# Designing a minibinder against a bacterial four-helix bundle

A tyrosine sits on one helix of this target, offering a broad aromatic ring for a partner to lie against. Nonpolar side chains spread out beside it, with charged and polar groups around the rim. The target is a bacterial four-helix bundle protein, and our binder is a 91-residue helical miniprotein.

Here is the target: MILTNNSKLISNNHNLNLKSDLKYRSYHFSLSIINFVSNFPSKRVYWIISDQLLRAALSVGANIIEAKASSSKKDFINYFQISLKSANETEYWLSLLKDSNLVDSSKVVDLTREIKEIGKMLGSSLLTMKGKKF

And here is the starting binder: SDDEELEEQIEERRLISRLLSGKGKSGPAAFYELVFKFLKFKIKKLEKKLKELKKKVSPDNPEFKKVEKQFKSLKRIAKLVKKELEELKKN

In silico complex, binder last:
Amino acid sequence: MILTNNSKLISNNHNLNLKSDLKYRSYHFSLSIINFVSNFPSKRVYWIISDQLLRAALSVGANIIEAKASSSKKDFINYFQISLKSANETEYWLSLLKDSNLVDSSKVVDLTREIKEIGKMLGSSLLTMKGKKF
Amino acid sequence: SDDEELEEQIEERRLISRLLSGKGKSGPAAFYELVFKFLKFKIKKLEKKLKELKKKVSPDNPEFKKVEKQFKSLKRIAKLVKKELEELKKN
């Protein structure tokens, strides 16, 4: 657990780390993807890939929000599974961009690292919620 | 500029605070609404920057072209996000 100050919670001890919060990270990831694709050339191959990448990346955060709003554990798990699938799809489009040399690979590396971390958090949460570990 | 970056950081914190608090519309649209609001904020800043640049440089200026490209791209992205939001509201 990482201790941070949060004006909405406890002044000296933070039960939530904002940078480890899936909602926070997925939102910031979505903004990073938007900035990334906003610099693409105005060519059809870039439009096609950017539309798919945007849809997948935004779906990660949208399904996390939907899970947090759900009234049942079953629905919560289902939305996290959809989010994880969307994270894997996002990684696919980033890999395609890197391997096709359509973009600067250094920018893809950072985005890929982040979506992999988000995916790990989703997967770990799913295992815990299904009771497989203990 | 530093002032523009600071304003963006402040607005981002406000949007994140609303996301973390659960305020806004219920259901799956809340995330897209926050993203859309942030996009509109950035588009407005770029529009203002284009108006200022038009007073100082020609349309062929590299900085003008860069800002114009980003402005047009963010408007297209905002249309995509709005379309997804409208589809979610039909359910």

All the structures and binding effects we discuss are computed, not measured. Each round makes one or more swaps in the binder and compares the result with the working design, the best one so far.

## Across the binding face

Round 1 combines L20A, L39F and R76K, and owing to these swaps the modelled complex weakens sharply. In the starting binder, L20 touches and hydrogen-bonds to target K23, L39 rests on target I34, and R76 bonds to target S50 and D51. The variant has no reliable placement, and with all three helices changed, we cannot single out a cause.

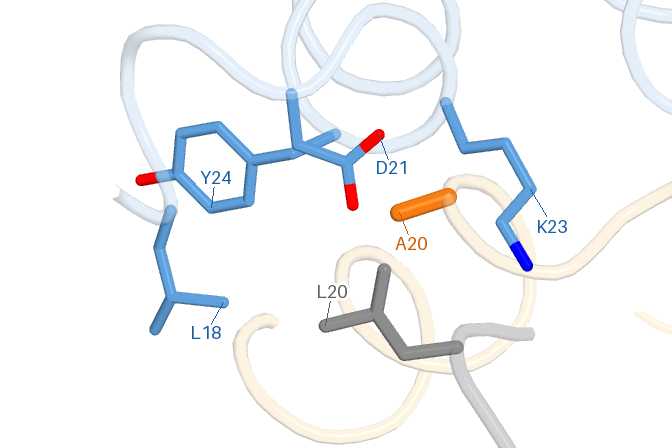
L20A, overlaid on the earlier pose near target K23 and Y24, with the old side chain gray, the new one orange and target residues blue. These views use one predicted model apiece and draw its polar contacts as dashes; the text goes by what most predictions agree on, which may be fewer bonds.

Round 2 brings I16L, L20E and I77L, and as a result predicted affinity roughly holds. Binder L16 keeps target Y27 and trades H28 for Y24, while E20 only grazes target K23. Binder L77 keeps target V37 and L54 but lets go of I34 and S38. New contacts from binder E12 and K42 may offset the losses. We keep the starting design.

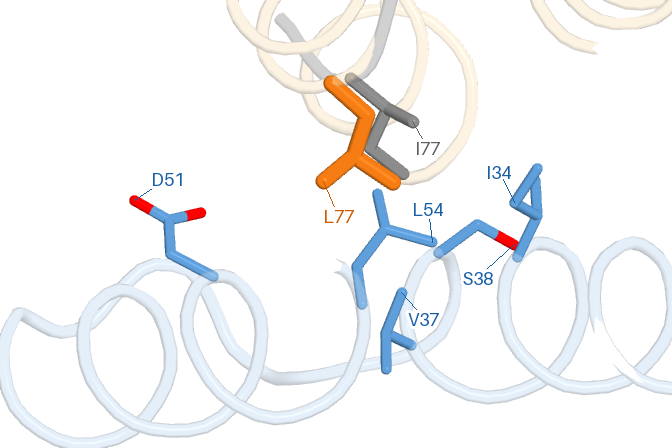
I77L among target I34, V37, S38 and L54.

Given G27Y, F31I and L39W in round 3, the model would expect greatly diminished binding. Binder F31 had nestled among target Y27, L58, G61, A62 and I65, a space isoleucine may fill poorly. But loop residue 27 and helix residue 39 also become much bulkier, and without a dependable pose these explanations stay tangled.

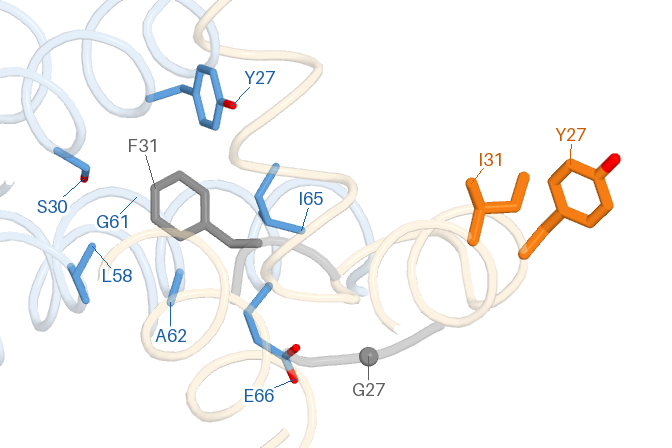
F31I and G27Y, overlaid on the earlier pose near target Y27, L58, I65 and E66.

Round 4 makes G27S alone, and there is reason to expect weaker binding. The binder's glycine only brushes target I65 and E66, so its contacts explain little, and the variant's placement is uncertain. Perhaps this loop needs a backbone shape that glycine adopts most easily.

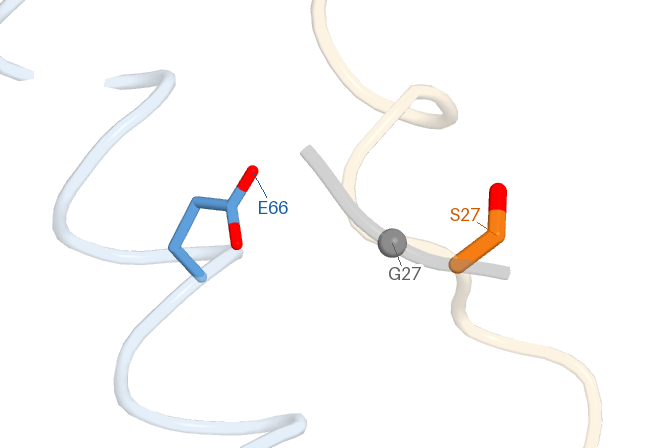
G27S beside target E66.

## Helix 3 and its neighbours

In round 5, the computed verdict on E84Y is improved binding. The binder's glutamate had formed a salt bridge with target R55. Tyrosine instead lies against target L54 and R55 and hydrogen-bonds to D51, both side chain and backbone. Binder E87 takes over the bridge to R55, although binder R76 loses its own to D51. Adding ring packing while keeping R55 paired plausibly explains the gain. This becomes the working design.

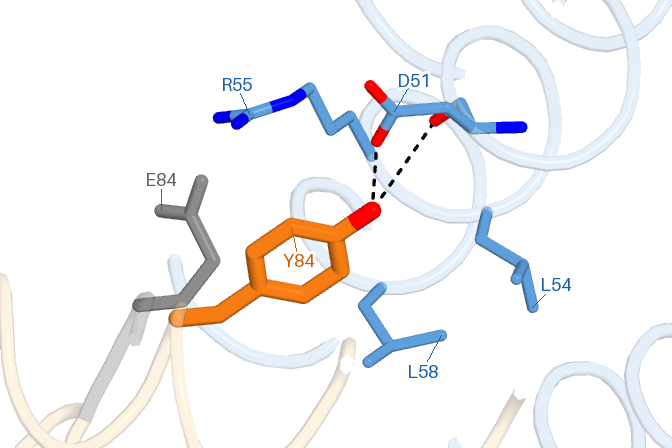
E84Y with target D51, L54, R55 and L58.

Owing to Y32E, L34E and I77L in round 6, the predicted complex weakens greatly, and no trustworthy pose emerges. Binder Y32 had covered target L58 and A62, and binder L34 had lain against target Y27. Since I77L was tolerated in round 2, suspicion falls on the glutamates, whose charges would be costly to bury against those surfaces.

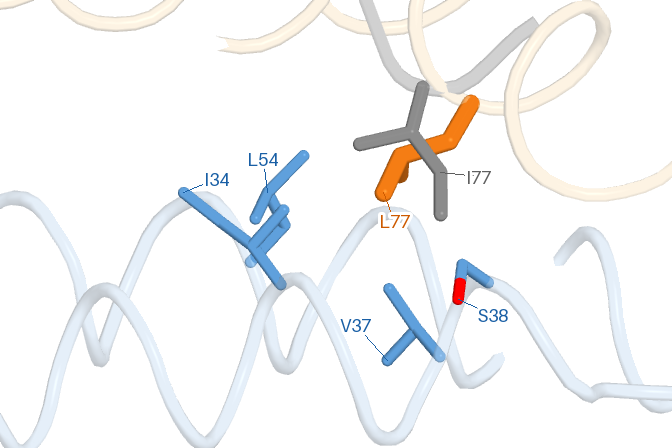
I77L near target I34, V37, S38 and L54.

As a result of Y84K in round 7, modelled affinity decreases. Lysine makes no lasting contact, so the tyrosine's packing and hydrogen bonds disappear, and its positive charge may be unwelcome near target R55. Binder R76 regains target D51, but binder L15 slips off target Y27. We keep the tyrosine.

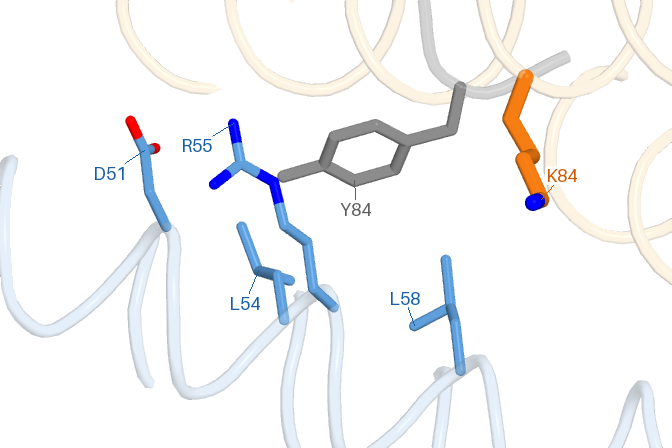
Y84K with target D51, L54, R55 and L58.

Given K42T in round 8, we would expect much poorer binding. Binder K42 hardly reaches target N35, and threonine holds no contact, so the local change does not explain the size of the drop. Farther off, binder L15 and L34 lose interactions with target Y27. One possibility is that threonine, a poorer helix former, disturbs helix 2.

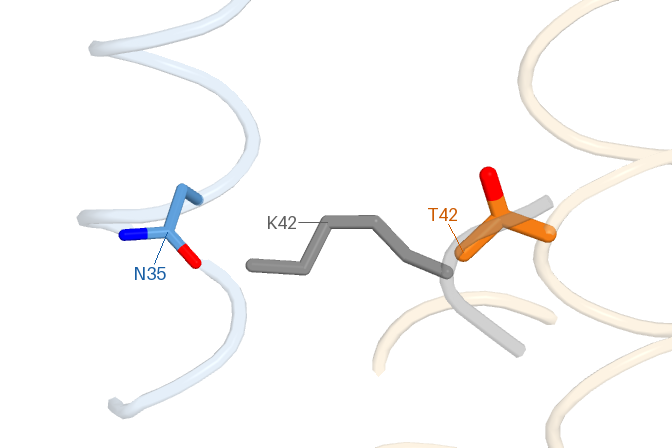
K42T beside target N35.

Round 9 joins I16L, S73Y and K83Q, and there is reason to expect far weaker binding. I16L was tolerated earlier, and K83Q removes a positive charge near target R55, which seems harmless. Binder S73, however, sat close against target S38, bonding to its backbone, and tyrosine may be too large there. With no convincing pose, that remains a guess.

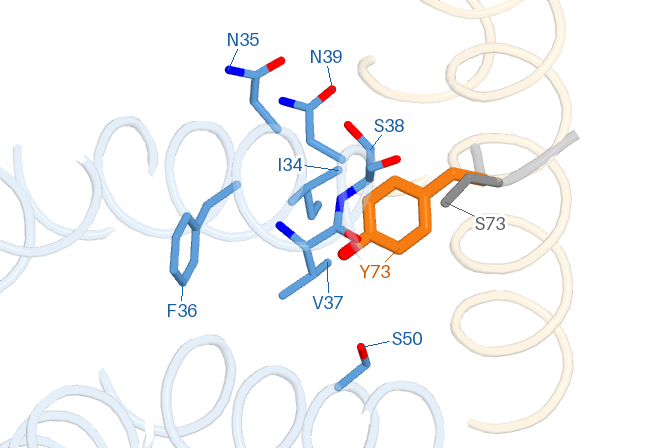
S73Y, overlaid on the earlier pose near target V37, S38 and N39.

## Where helices 1 and 2 meet the target

For round 10, the predicted verdict on G22N is essentially unchanged binding. Glycine and asparagine alike only skim target K23. This binder loop position apparently has room for a small polar side chain but gains nothing from it, so the working design stays.

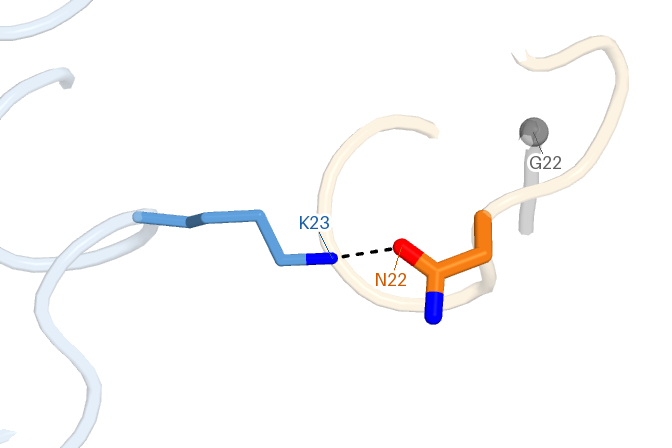
G22N beside target K23.

Owing to I16M, S73I and Y84E in round 11, the computed complex weakens. Binder M16 adds target H28 to its contacts with Y24 and Y27. Binder I73 still touches target S38 but cannot make serine's side-chain hydrogen bonds, and nearby I77 loses target V37 and S38. Binder E84 finds no stable partner. Losing the tyrosine probably contributes, as rounds 5 and 7 suggest.

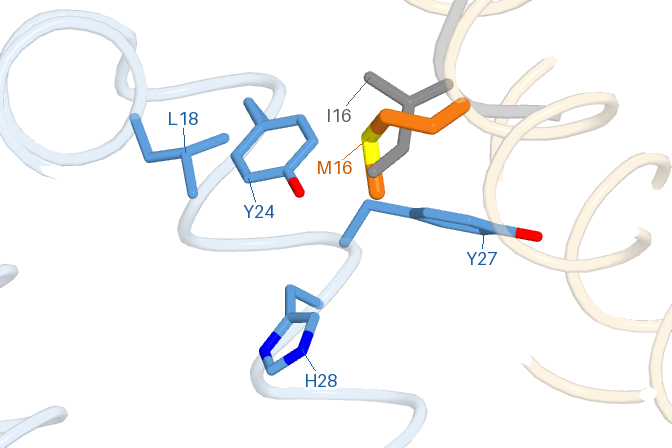
I16M among target L18, Y24, Y27 and H28.

As a result of P28K in round 12, predicted affinity increases greatly. Proline, at the start of binder helix 2, touched only target E66. Lysine packs along target A62 and E66, hydrogen-bonds to N63, and makes a backbone hydrogen bond with E66. Its long chain and polar tip seem well suited to this partly polar edge. Elsewhere, binder E12 bonds to target H28, and binder R76 recovers its bridge to target D51. We carry P28K forward.

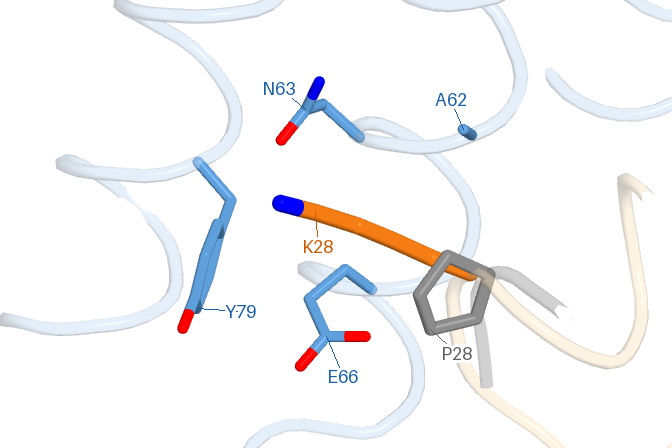
P28K with target A62, N63, E66 and Y79.

Given I16F, F31Y and L34A in round 13, the model would expect improved binding. Binder F16 spreads across target K23, Y24 and Y27. Binder Y31 keeps most of the phenylalanine's packing, though not target L58, and its hydroxyl bonds to target S30 and the backbone of S26. Binder A34 largely withdraws from target Y27. Satisfying a hydroxyl within a packed site is attractive chemistry, but no swap is isolated, so the credit is shared. All three enter the working design.

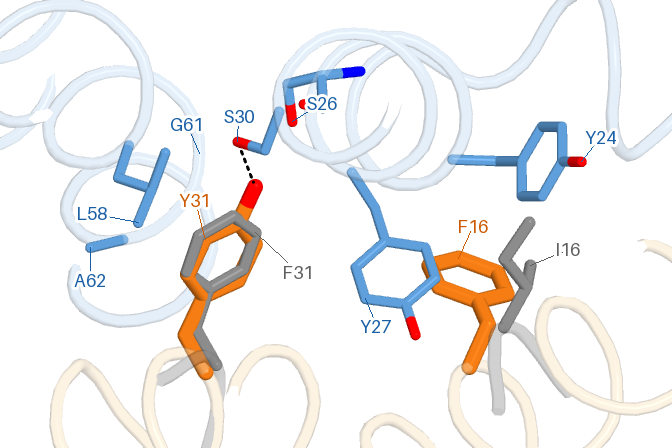
F31Y and I16F near target Y24, S26, Y27 and S30.

## Along the flanks of the site

Round 14 makes Y84Q, and there is reason to expect binding that is neither stronger nor weaker. By now, binder Y84 lies on target R55 and L58 and bonds to the backbone of R55. Glutamine keeps none of this, and binder E87 loses its salt bridge, while binder Y31 picks up target L58. The ring may matter less in this later design, or a neutral replacement may be gentler than a charged one. Tyrosine stays.

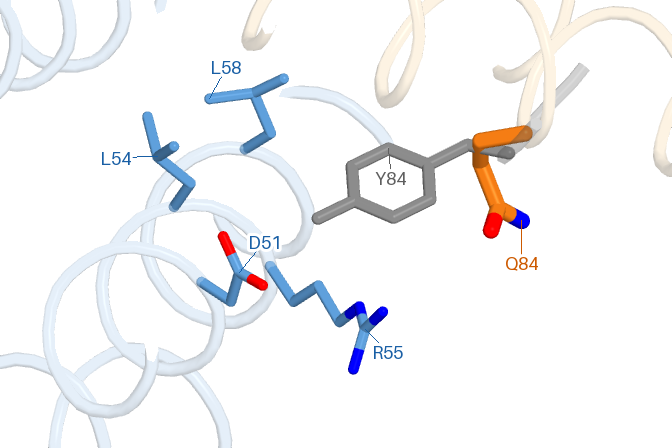
Y84Q with target D51, L54, R55 and L58.

In round 15, the modelled verdict on L15V is about the same binding. The binder's leucine was only just in reach of target Y27, whereas valine settles against it. Meanwhile, binder L20 loses target K68. The changes may cancel, and we retain leucine.

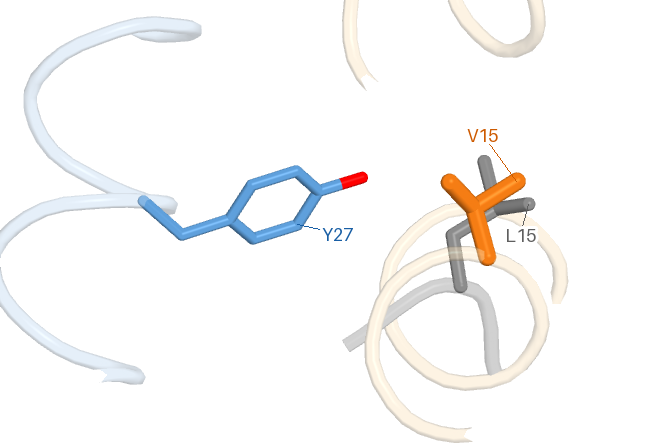
L15V beside target Y27.

Owing to R13G, Y32P and A34S in round 16, the predicted complex weakens severely, leaving no credible pose. Binder R13 had rested on target L18, and binder Y32 on target L58 and A62, while A34 contributed little contact. Glycine loosens helices and proline breaks their backbone hydrogen bonding, so the damage could involve the binder's fold as well as its interface.

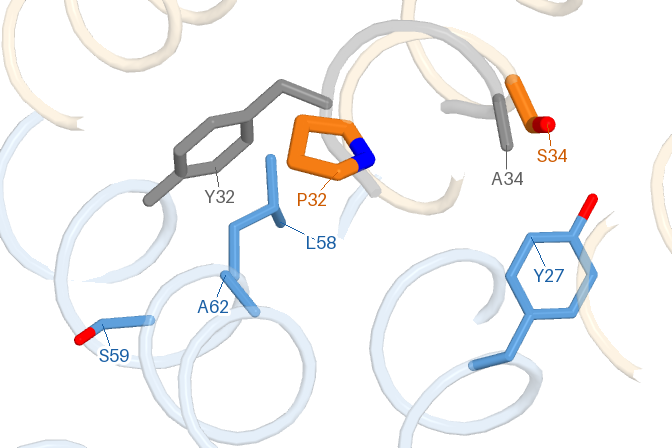
Y32P and A34S near target Y27, L58, S59 and A62.

As a result of L39D in round 17, computed affinity falls steeply. Binder L39 packed against target I34, which the short, charged aspartate scarcely reaches. Binder E12 also loses its hold on target Y24, Y27 and H28, suggesting a wider shift. A nonpolar side chain of leucine's size seems to fit best here: the larger rings in rounds 1 and 3 also fared badly, though alongside other swaps.

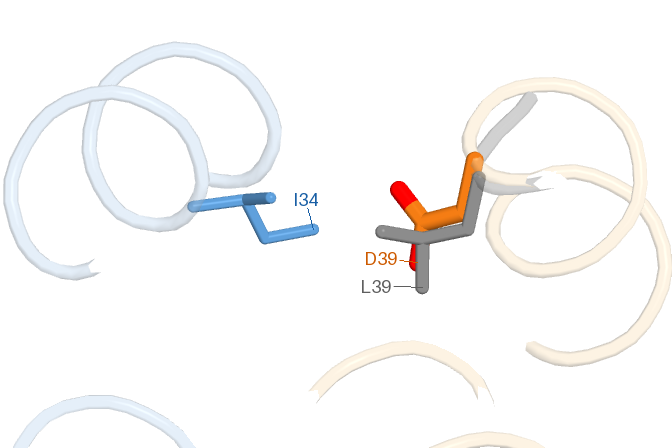
L39D beside target I34.

## What this target wants

The best design is the one from round 13. It carries I16F, P28K, F31Y, L34A and E84Y, has a confidently modelled interface, and is predicted to bind far better than the start.

Its sequence is: SDDEELEEQIEERRLFSRLLSGKGKSGKAAYYEAVFKFLKFKIKKLEKKLKELKKKVSPDNPEFKKVEKQFKSLKRIAKLVKKYLEELKKN

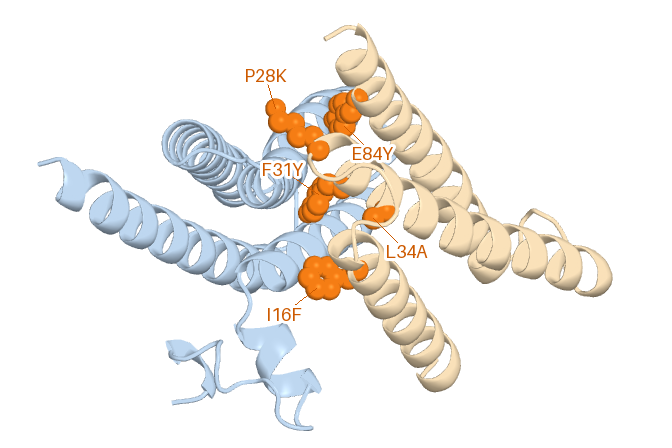
The whole final complex, with the target pale blue, the binder pale orange and side chains that differ from the start as orange spheres.

The predictions favor aromatic packing around target Y27 and L58, supplied by binder F16, Y31 and Y32, with the Y31 hydroxyl reaching target S26 and S30. The support for F16 and Y31 comes jointly with L34A. Alongside them, they favor leucine at binder 39 against target I34, while binder F38, I77 and L80 extend the nonpolar cover over target L31 and L54.

At the rim, they favor long side chains with polar tips. The clearest single gain is lysine at binder 28, beside target N63 and E66. Binder E12 bonds to target Y24 and H28, and binder R76 and E87 pair with target D51 and R55. At binder 84, tyrosine is preferred to lysine or glutamate, although glutamine does about as well in the best design.

They also favor keeping binder G27 and K42, despite their slight contacts, and argue against aspartate at 39. More tentatively, avoid charges at binder 32 and 34, bulk at 39 and 73, and glycine or proline in the middle of the binding helices.